Redesigning a nanobody against a mite acyl-coenzyme A thioesterase 13

The surface this nanobody covers is a stretch of beta strands and adjoining loops on acyl-coenzyme A thioesterase 13 from spider mites (Tetranychidae). A leucine and a phenylalanine form a hydrophobic patch, with acidic and basic side chains around it.

Target sequence: MSTPVLSVIRTLMKKRIERDNFDKILEKVVITNAGQGKLTAEMIVGQEHSNRSQNIHGGLIATLIDVLSTLALASTDVESSPDLNNFTESASASVQLNVTYIRPVSVGQTLLIECNTLNRGRTMAYLSVDLFNKNDGKLIARGSHTKILFTKTHSE

Starting nanobody: DVQLQESGGGSVQAGGSLTLSCTASGLIYSIRTYGWYRQAPGKERELIATIFRSGTTNYKDSVQGRFIITRDNTGDNTKSTVTLQMNRLKPEDTAVYYCNTLLGEDTSDTWGQGTRVTVSS

Here is the predicted structure of the unmutated complex.
Amino acid sequence: MSTPVLSVIRTLMKKRIERDNFDKILEKVVITNAGQGKLTAEMIVGQEHSNRSQNIHGGLIATLIDVLSTLALASTDVESSPDLNNFTESASASVQLNVTYIRPVSVGQTLLIECNTLNRGRTMAYLSVDLFNKNDGKLIARGSHTKILFTKTHSE
Amino acid sequence: DVQLQESGGGSVQAGGSLTLSCTASGLIYSIRTYGWYRQAPGKERELIATIFRSGTTNYKDSVQGRFIITRDNTGDNTKSTVTLQMNRLKPEDTAVYYCNTLLGEDTSDTWGQGTRVTVSS
């Protein structure tokens, strides 16, 4: 069941994939829920996602944490927006990304990604991500992501 | 520590239904997943259903569409309960059923005594 918040978040993801060559590697991610600073997504690990050992690449795990936790955070902006039809994502920048790798996930298996906003202040947001192998329920990796928030568009 | 207790097993004829319960107590605030496993005579224990903190579920093909895992979402209890609704039971579902959890990075591999399910033809 899609909510208005989930629909906006899926649109933001689609725009990232269409505009950014690097993020195109995430095109097979399916966002299944989003709201209240949380996001759940899944991706079947394909050959394009793998290292030579047929397991998901560690750099891709970091990219998933970065992009999807940012979209989880964006759900709080969507929920406070007066006009969802013209929503524009607020500017922010990553200041720390930390990844703990625990177990591999093989090509053909399904990665489950659960993102949470731990705290959102006026200038900083603290985000967490758990990644699981959906097939066996085991934890694959954990991430923490700290972002600096801009309340208005900046000139540099 | 998490303590796990399974209940709800019994004997039923093929086509029948049973509901299993798993009560977890202890360090329940850190639980990320619950899983139901079963071990048939002469076979290894197998994971058949998983529920994640997000509410996402996953099922082994042999039980997909017949079994439903659910989780009690009351957050104030020192206990947490997960259920497995088993419908359209077959003799092949005869096994001892166990629940287990994933806690933080240090997963608990502690098993309860299980609950026996017997399905007669």

Every structure here is computed, and every verdict on binding comes from a prediction rather than a measurement. Numbering runs sequentially along each chain, without an antibody scheme. Mutations are always in the binder, and each mutant is built on and compared with the reference, the best design so far.

Mutant 1. With R32L in CDR1 and G104A and E105N in CDR3, predicted affinity falls far below the reference. Binder R32 originally forms a salt bridge with target D130 and rests on F132, while binder E105 pairs with target R142 and G104 only grazes target L139. The mutant has no reliable pose. Removing both charge pairs is a plausible cause, though the mutations cannot be separated.

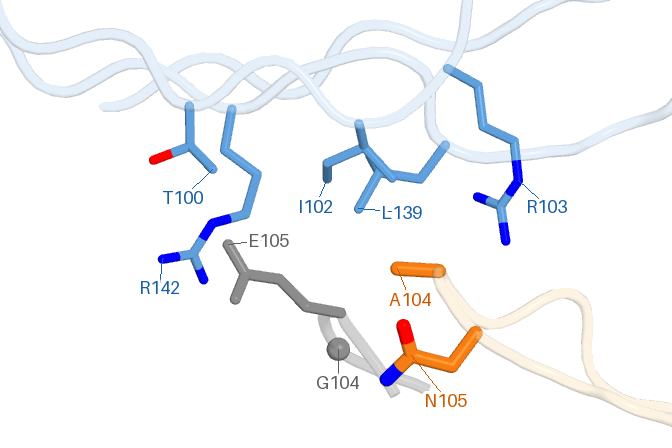
G104A and E105N overlaid on the earlier pose near target I102, L139 and R142, with old side chains gray, new ones orange and target residues blue. The close-ups each come from a single predicted structure, whose polar contacts are dashed; the text goes by what most predictions agree on, which may be fewer bonds.

Mutant 2. The combination of T33N in CDR1 and F52P in CDR2 shows much poorer predicted binding. Binder T33 is marginal to the interface, but F52 lies against target L112, F132, K134 and G137. Proline cannot cover that patch as an aromatic ring does, which may be why no convincing complex emerges. The starting design stays.

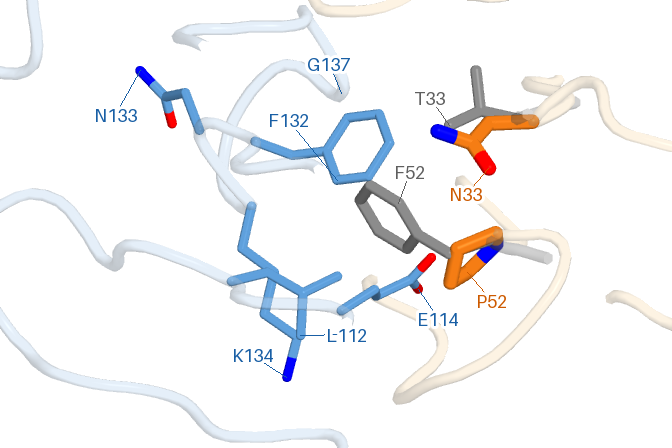
F52P and T33N overlaid on the earlier pose near target L112, F132 and G137.

Mutant 3. F52W with N58L, both in CDR2, is a large predicted loss for binding. Tryptophan keeps an aromatic at binder position 52 but needs more room. Leucine cannot make the hydrogen bond that binder N58 forms with the backbone of target K134. Either could matter, and the model is too uncertain to say which.

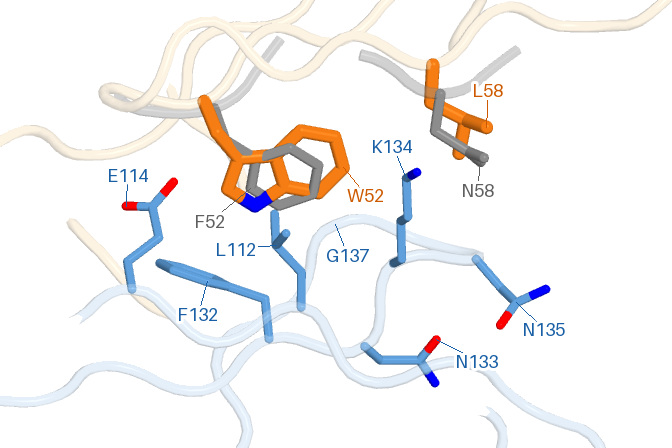
F52W and N58L beside target L112, F132 and K134.

Mutant 4. The CDR2 pair T56G and N58F is likely to bind far less avidly than the reference. Glycine removes the side chain with which binder T56 touches target L112, and phenylalanine gives up the polar group that meets the target K134 backbone. No dependable pose shows whether anything compensates.

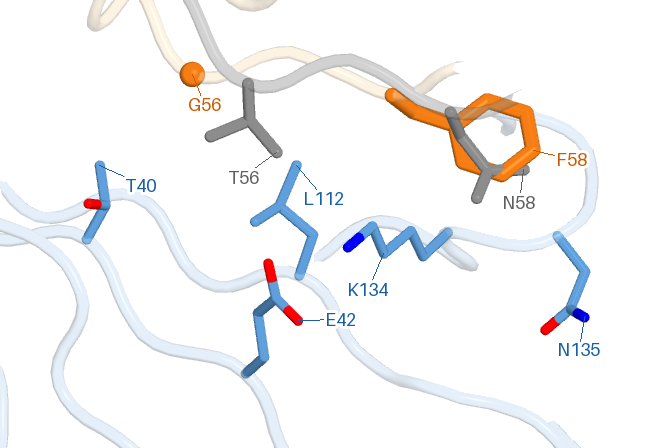
N58F and T56G near target E42, L112 and K134.

Mutant 5. N58R in CDR2 and L102W in CDR3 sharply decrease predicted affinity. In the reference, binder N58 sits against target K134 and binder L102 against target K138. Arginine would bring positive charge toward a lysine, and tryptophan adds considerable bulk. Both explanations are guesses, since the binder cannot be placed with confidence.

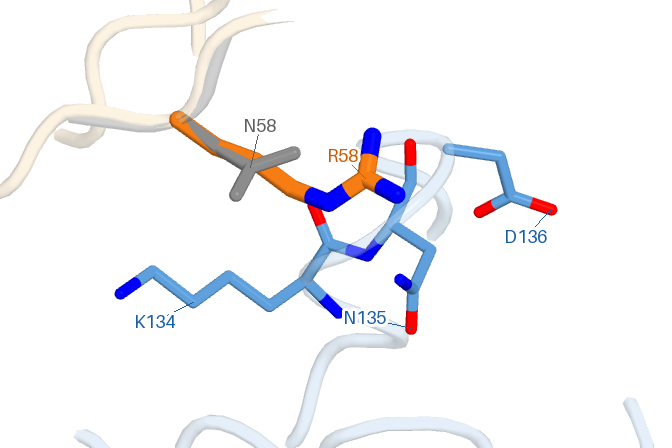
N58R overlaid on the earlier pose beside target K134, N135 and D136.

Mutant 6. S54H in CDR2 with E105F in CDR3 shows much better predicted binding. Binder S54 reaches only target E114. Histidine keeps the backbone hydrogen bond to E114, hydrogen-bonds to target T40 and N116, and lies against K38, E114 and C115. A ring that can both donate and accept hydrogen bonds seems well suited to these polar strands. Binder F105 trades the salt bridge with target R142 for contact with target I102, and binder R32 now also reaches target L139. The credit belongs to the pair, and this mutant becomes the reference.

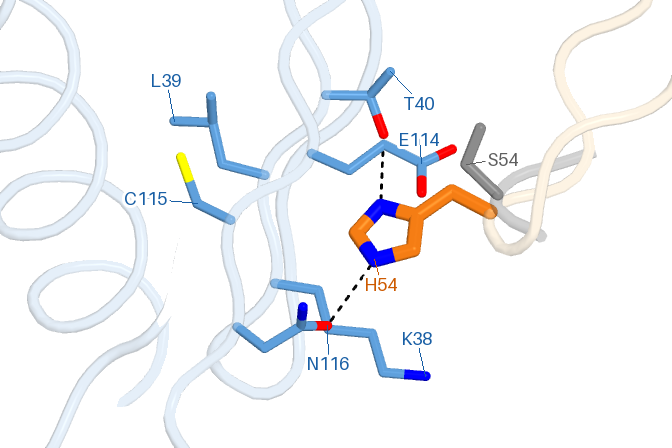
S54H among target K38, T40, E114, C115 and N116.

Mutant 7. R32T in CDR1 plus F52W in CDR2 is a heavy loss for predicted binding. Threonine is short and uncharged, so it cannot reproduce the salt bridge from binder R32 to target D130. Tryptophan again enlarges the ring over target L112 and F132. The resulting pose is too doubtful to read.

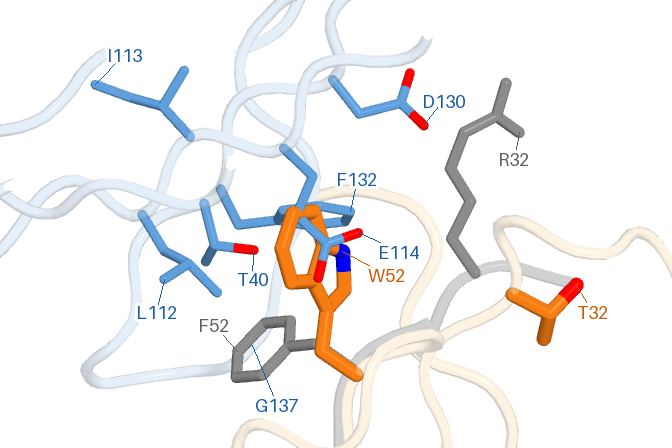
F52W and R32T overlaid on the earlier pose near target L112, D130 and F132.

Mutant 8. With T56R in CDR2 and F105Y in CDR3, the binder is likely to hold the target much less avidly. A long, charged side chain replaces the compact threonine on target L112, and the ring on target I102 gains a hydroxyl. Both changes could disturb nonpolar contacts, but no trustworthy structure is available to check.

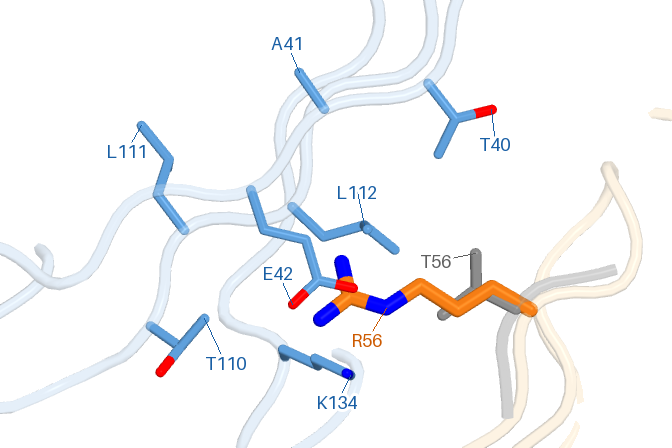
T56R overlaid on the earlier pose near target E42, L112 and K134.

Mutant 9. R32K in CDR1 and R53E in CDR2 leave predicted affinity roughly matched to the reference. Binder K32 keeps the salt bridge to target D130 and the contact with F132, though not the one with L139. Binder R53 only brushes target E114 in this reference, and glutamate puts negative charge near target E114 and D130 with no evident net cost. Lysine therefore appears able to stand in for arginine at 32. The mutant 6 design remains the reference.

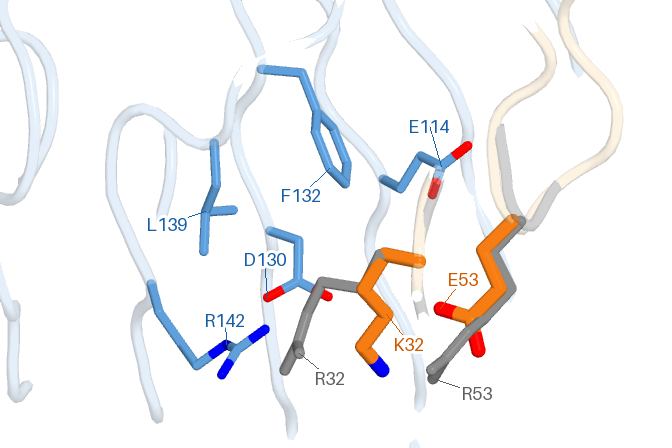
R32K and R53E near target E114, D130, F132 and R142.

Mutant 10. R32P in CDR1 with F52Y in CDR2 shows far poorer predicted binding. Proline removes the charge facing target D130 and constrains the loop, while tyrosine adds a hydroxyl to the ring over target L112 and F132. With no credible pose and such a drastic partner mutation, this says little about tyrosine alone.

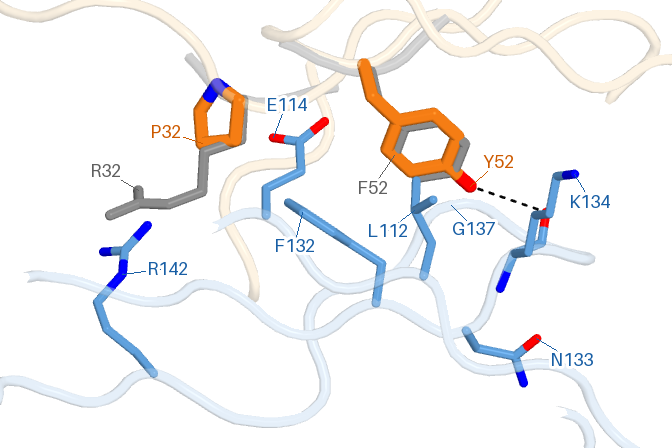
F52Y and R32P near target L112, F132 and R142.

Mutant 11. T56I in CDR2 together with F105W in CDR3 is a major predicted loss. Isoleucine looks like a reasonable neighbor for target L112, as does tryptophan for target I102, yet the model finds no secure placement. The old contacts do not explain this result.

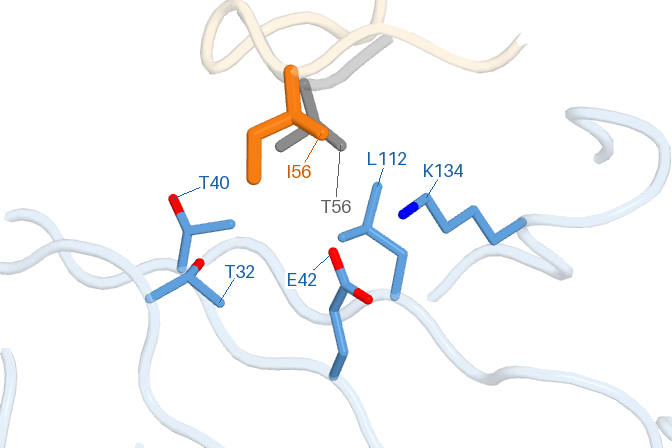
T56I overlaid on the earlier pose near target T40, E42 and L112.

Mutant 12. The variant carrying R32P in CDR1 and T56Y in CDR2 is likely to bind far less avidly than the reference. It again lacks the positive charge opposite target D130, and it puts a large ring where threonine meets target L112. The complex is unresolved, so either mutation may be responsible.

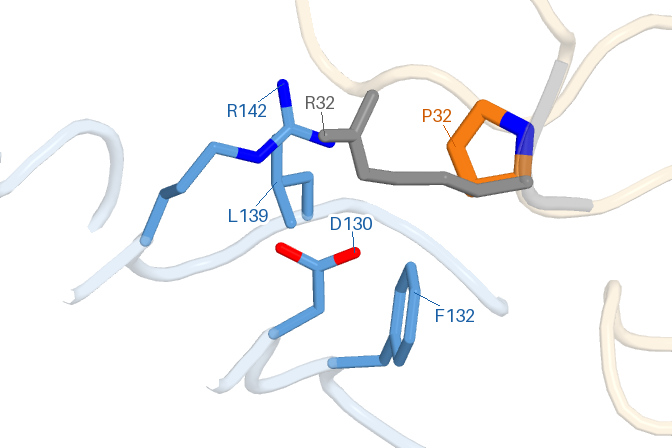
R32P beside target D130, F132, L139 and R142.

Mutant 13. R32K in CDR1 and F52V in CDR2 greatly lower predicted affinity. No reliable pose is found, but lysine at binder position 32 is tolerated in mutant 9, so suspicion falls on the valine. It is probably too small to span target L112, F132, K134 and G137 as phenylalanine does.

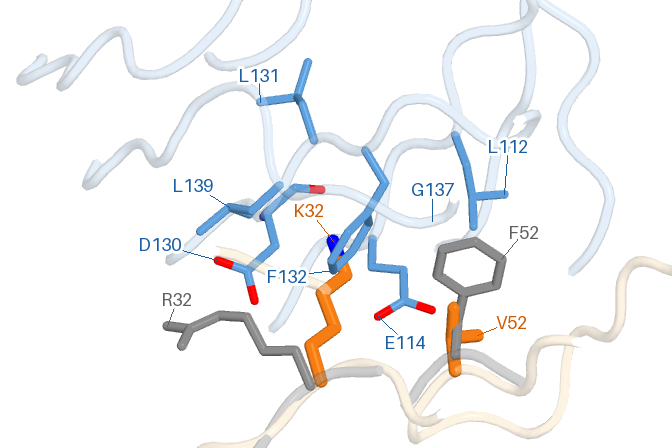
R32K and F52V overlaid on the earlier pose near target L112, D130 and F132.

Mutant 14. The CDR3 trio L102T, F105D and D106F shows better predicted binding. Binder T102 gives up leucine's contact with target K138 and only skims G137 and L139. Binder D105 still touches target I102 and adds a salt bridge to R142, while binder F106, like the aspartate before it, hardly meets target R103. Binder R53 also gains a backbone hydrogen bond to target E114. The restored charge pair may help, although no mutation is isolated. All three carry forward.

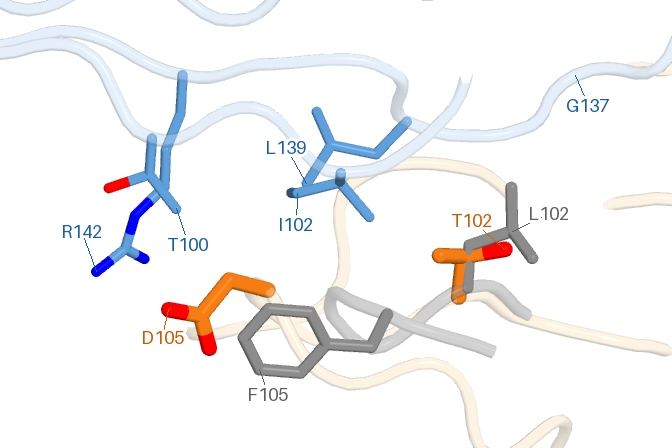
F105D and L102T near target I102, L139 and R142, with the old binder overlaid on the new pose.

Mutant 15. T107G with D109E, both in CDR3, is a predicted gain for binding. Binder T107 only grazes target R103, whereas G107 makes a backbone hydrogen bond to it, perhaps because glycine lets the loop bend closer. Binder D109 has no steady partner, but the longer E109 forms a salt bridge with target K138. Elsewhere, binder T33 shifts from target G137 to F132, binder R53 pairs with target D130, and binder D105 makes a backbone hydrogen bond to target R142. This is the new reference.

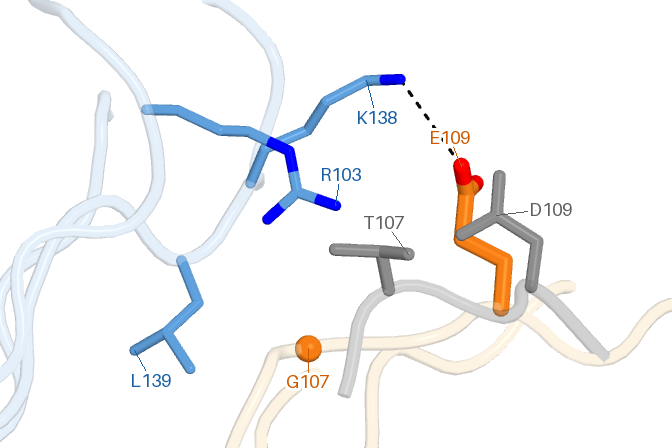
T107G and D109E near target R103, K138 and L139, with the old binder overlaid on the new pose.

Mutant 16. With R32N in CDR1, G55D in CDR2 and F106Y in CDR3, the binder is likely to bind much less avidly. Binder N32 keeps only the contact with target F132, and binder R53 also lets go of target D130, so both salt bridges to that aspartate disappear. Binder D55 finds no steady partner where glycine skims target E114. In the reference, binder F106 now lies on target T100 and I102 and makes a backbone hydrogen bond to R103, but tyrosine keeps only T100. New bonds from binder G104 and D105 to target R142 apparently do not make up for these losses.

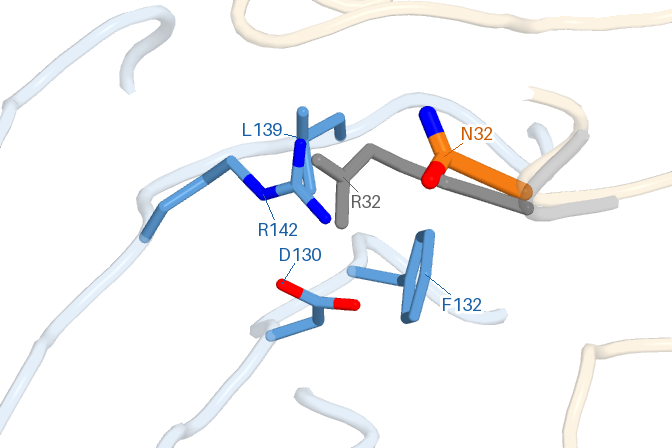
R32N beside target D130, F132, L139 and R142.

Mutant 17. T56D in CDR2 and E109D in CDR3 take predicted affinity far below the reference. Binder D56 still touches target L112 but brings negative charge close to target E42. Binder D109 keeps the salt bridge to target K138, which makes repulsion at position 56 the likelier cause. Binder R53 also loses its bonds to target E114 and D130, and binder T33 leaves target F132, although binder D105 gains a salt bridge to target R142.

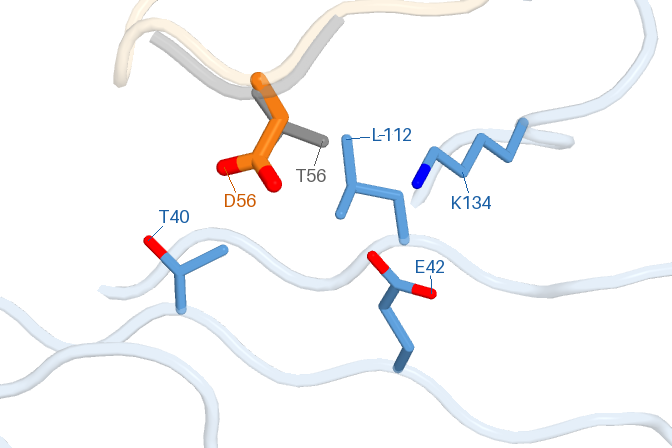
T56D near target T40, E42, L112 and K134.

Mutant 18. F52V and H54N in CDR2, with G107L in CDR3, show much poorer predicted binding. The mutations shrink the side chain over target L112 and F132, remove the ring that reaches target T40 and N116, and stiffen the backbone facing target R103. Any of these could account for the lack of a convincing pose.

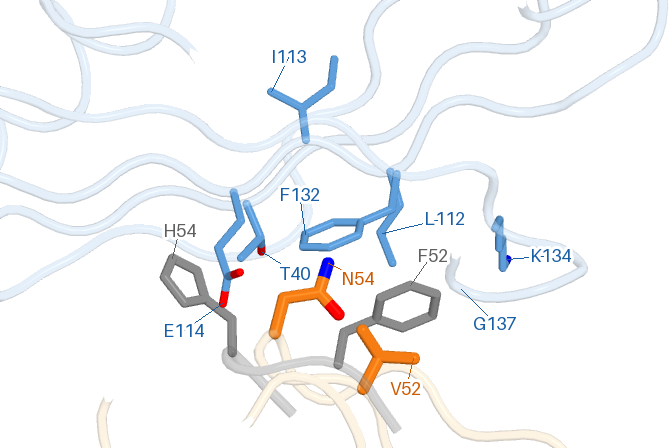
H54N and F52V near target T40, L112, E114 and F132.

The best design overall is mutant 15, which differs from the start by S54H, L102T, E105D, D106F, T107G and D109E. It has a confidently modelled interface and is predicted to bind far better than the starting nanobody.

Final sequence: DVQLQESGGGSVQAGGSLTLSCTASGLIYSIRTYGWYRQAPGKERELIATIFRHGTTNYKDSVQGRFIITRDNTGDNTKSTVTLQMNRLKPEDTAVYYCNTTLGDFGSETWGQGTRVTVSS

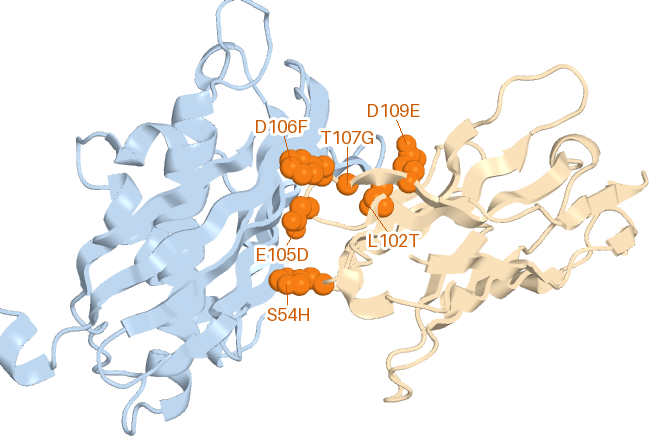
The whole final complex, with the target pale blue, the binder pale orange and the side chains that differ from the start as orange spheres.

What does this target want from a binder? Mutations always come in groups here, so preferences at single positions are inferences. In CDR1, the predictions favor a long, positive side chain at binder position 32, arginine or possibly lysine, to pair with target D130 and lie on F132. In CDR2, they favor phenylalanine at 52 over the target's L112 and F132 patch, histidine at 54 toward target T40 and N116, threonine at 56 on target L112, and asparagine at 58 for the target K134 backbone. Binder R53 supports this region but seems less essential.

CDR3 appears to offer more room for change. The favored arrangement has aspartate at 105 beside target R142, phenylalanine at 106 on target T100 and I102, glycine at 107 against target R103, and an acidic side chain at 109 for target K138. The predictions argue against removing the charge at 32, resizing the ring at 52, replacing the small polar residues at 56 and 58, and placing negative charge next to target E42.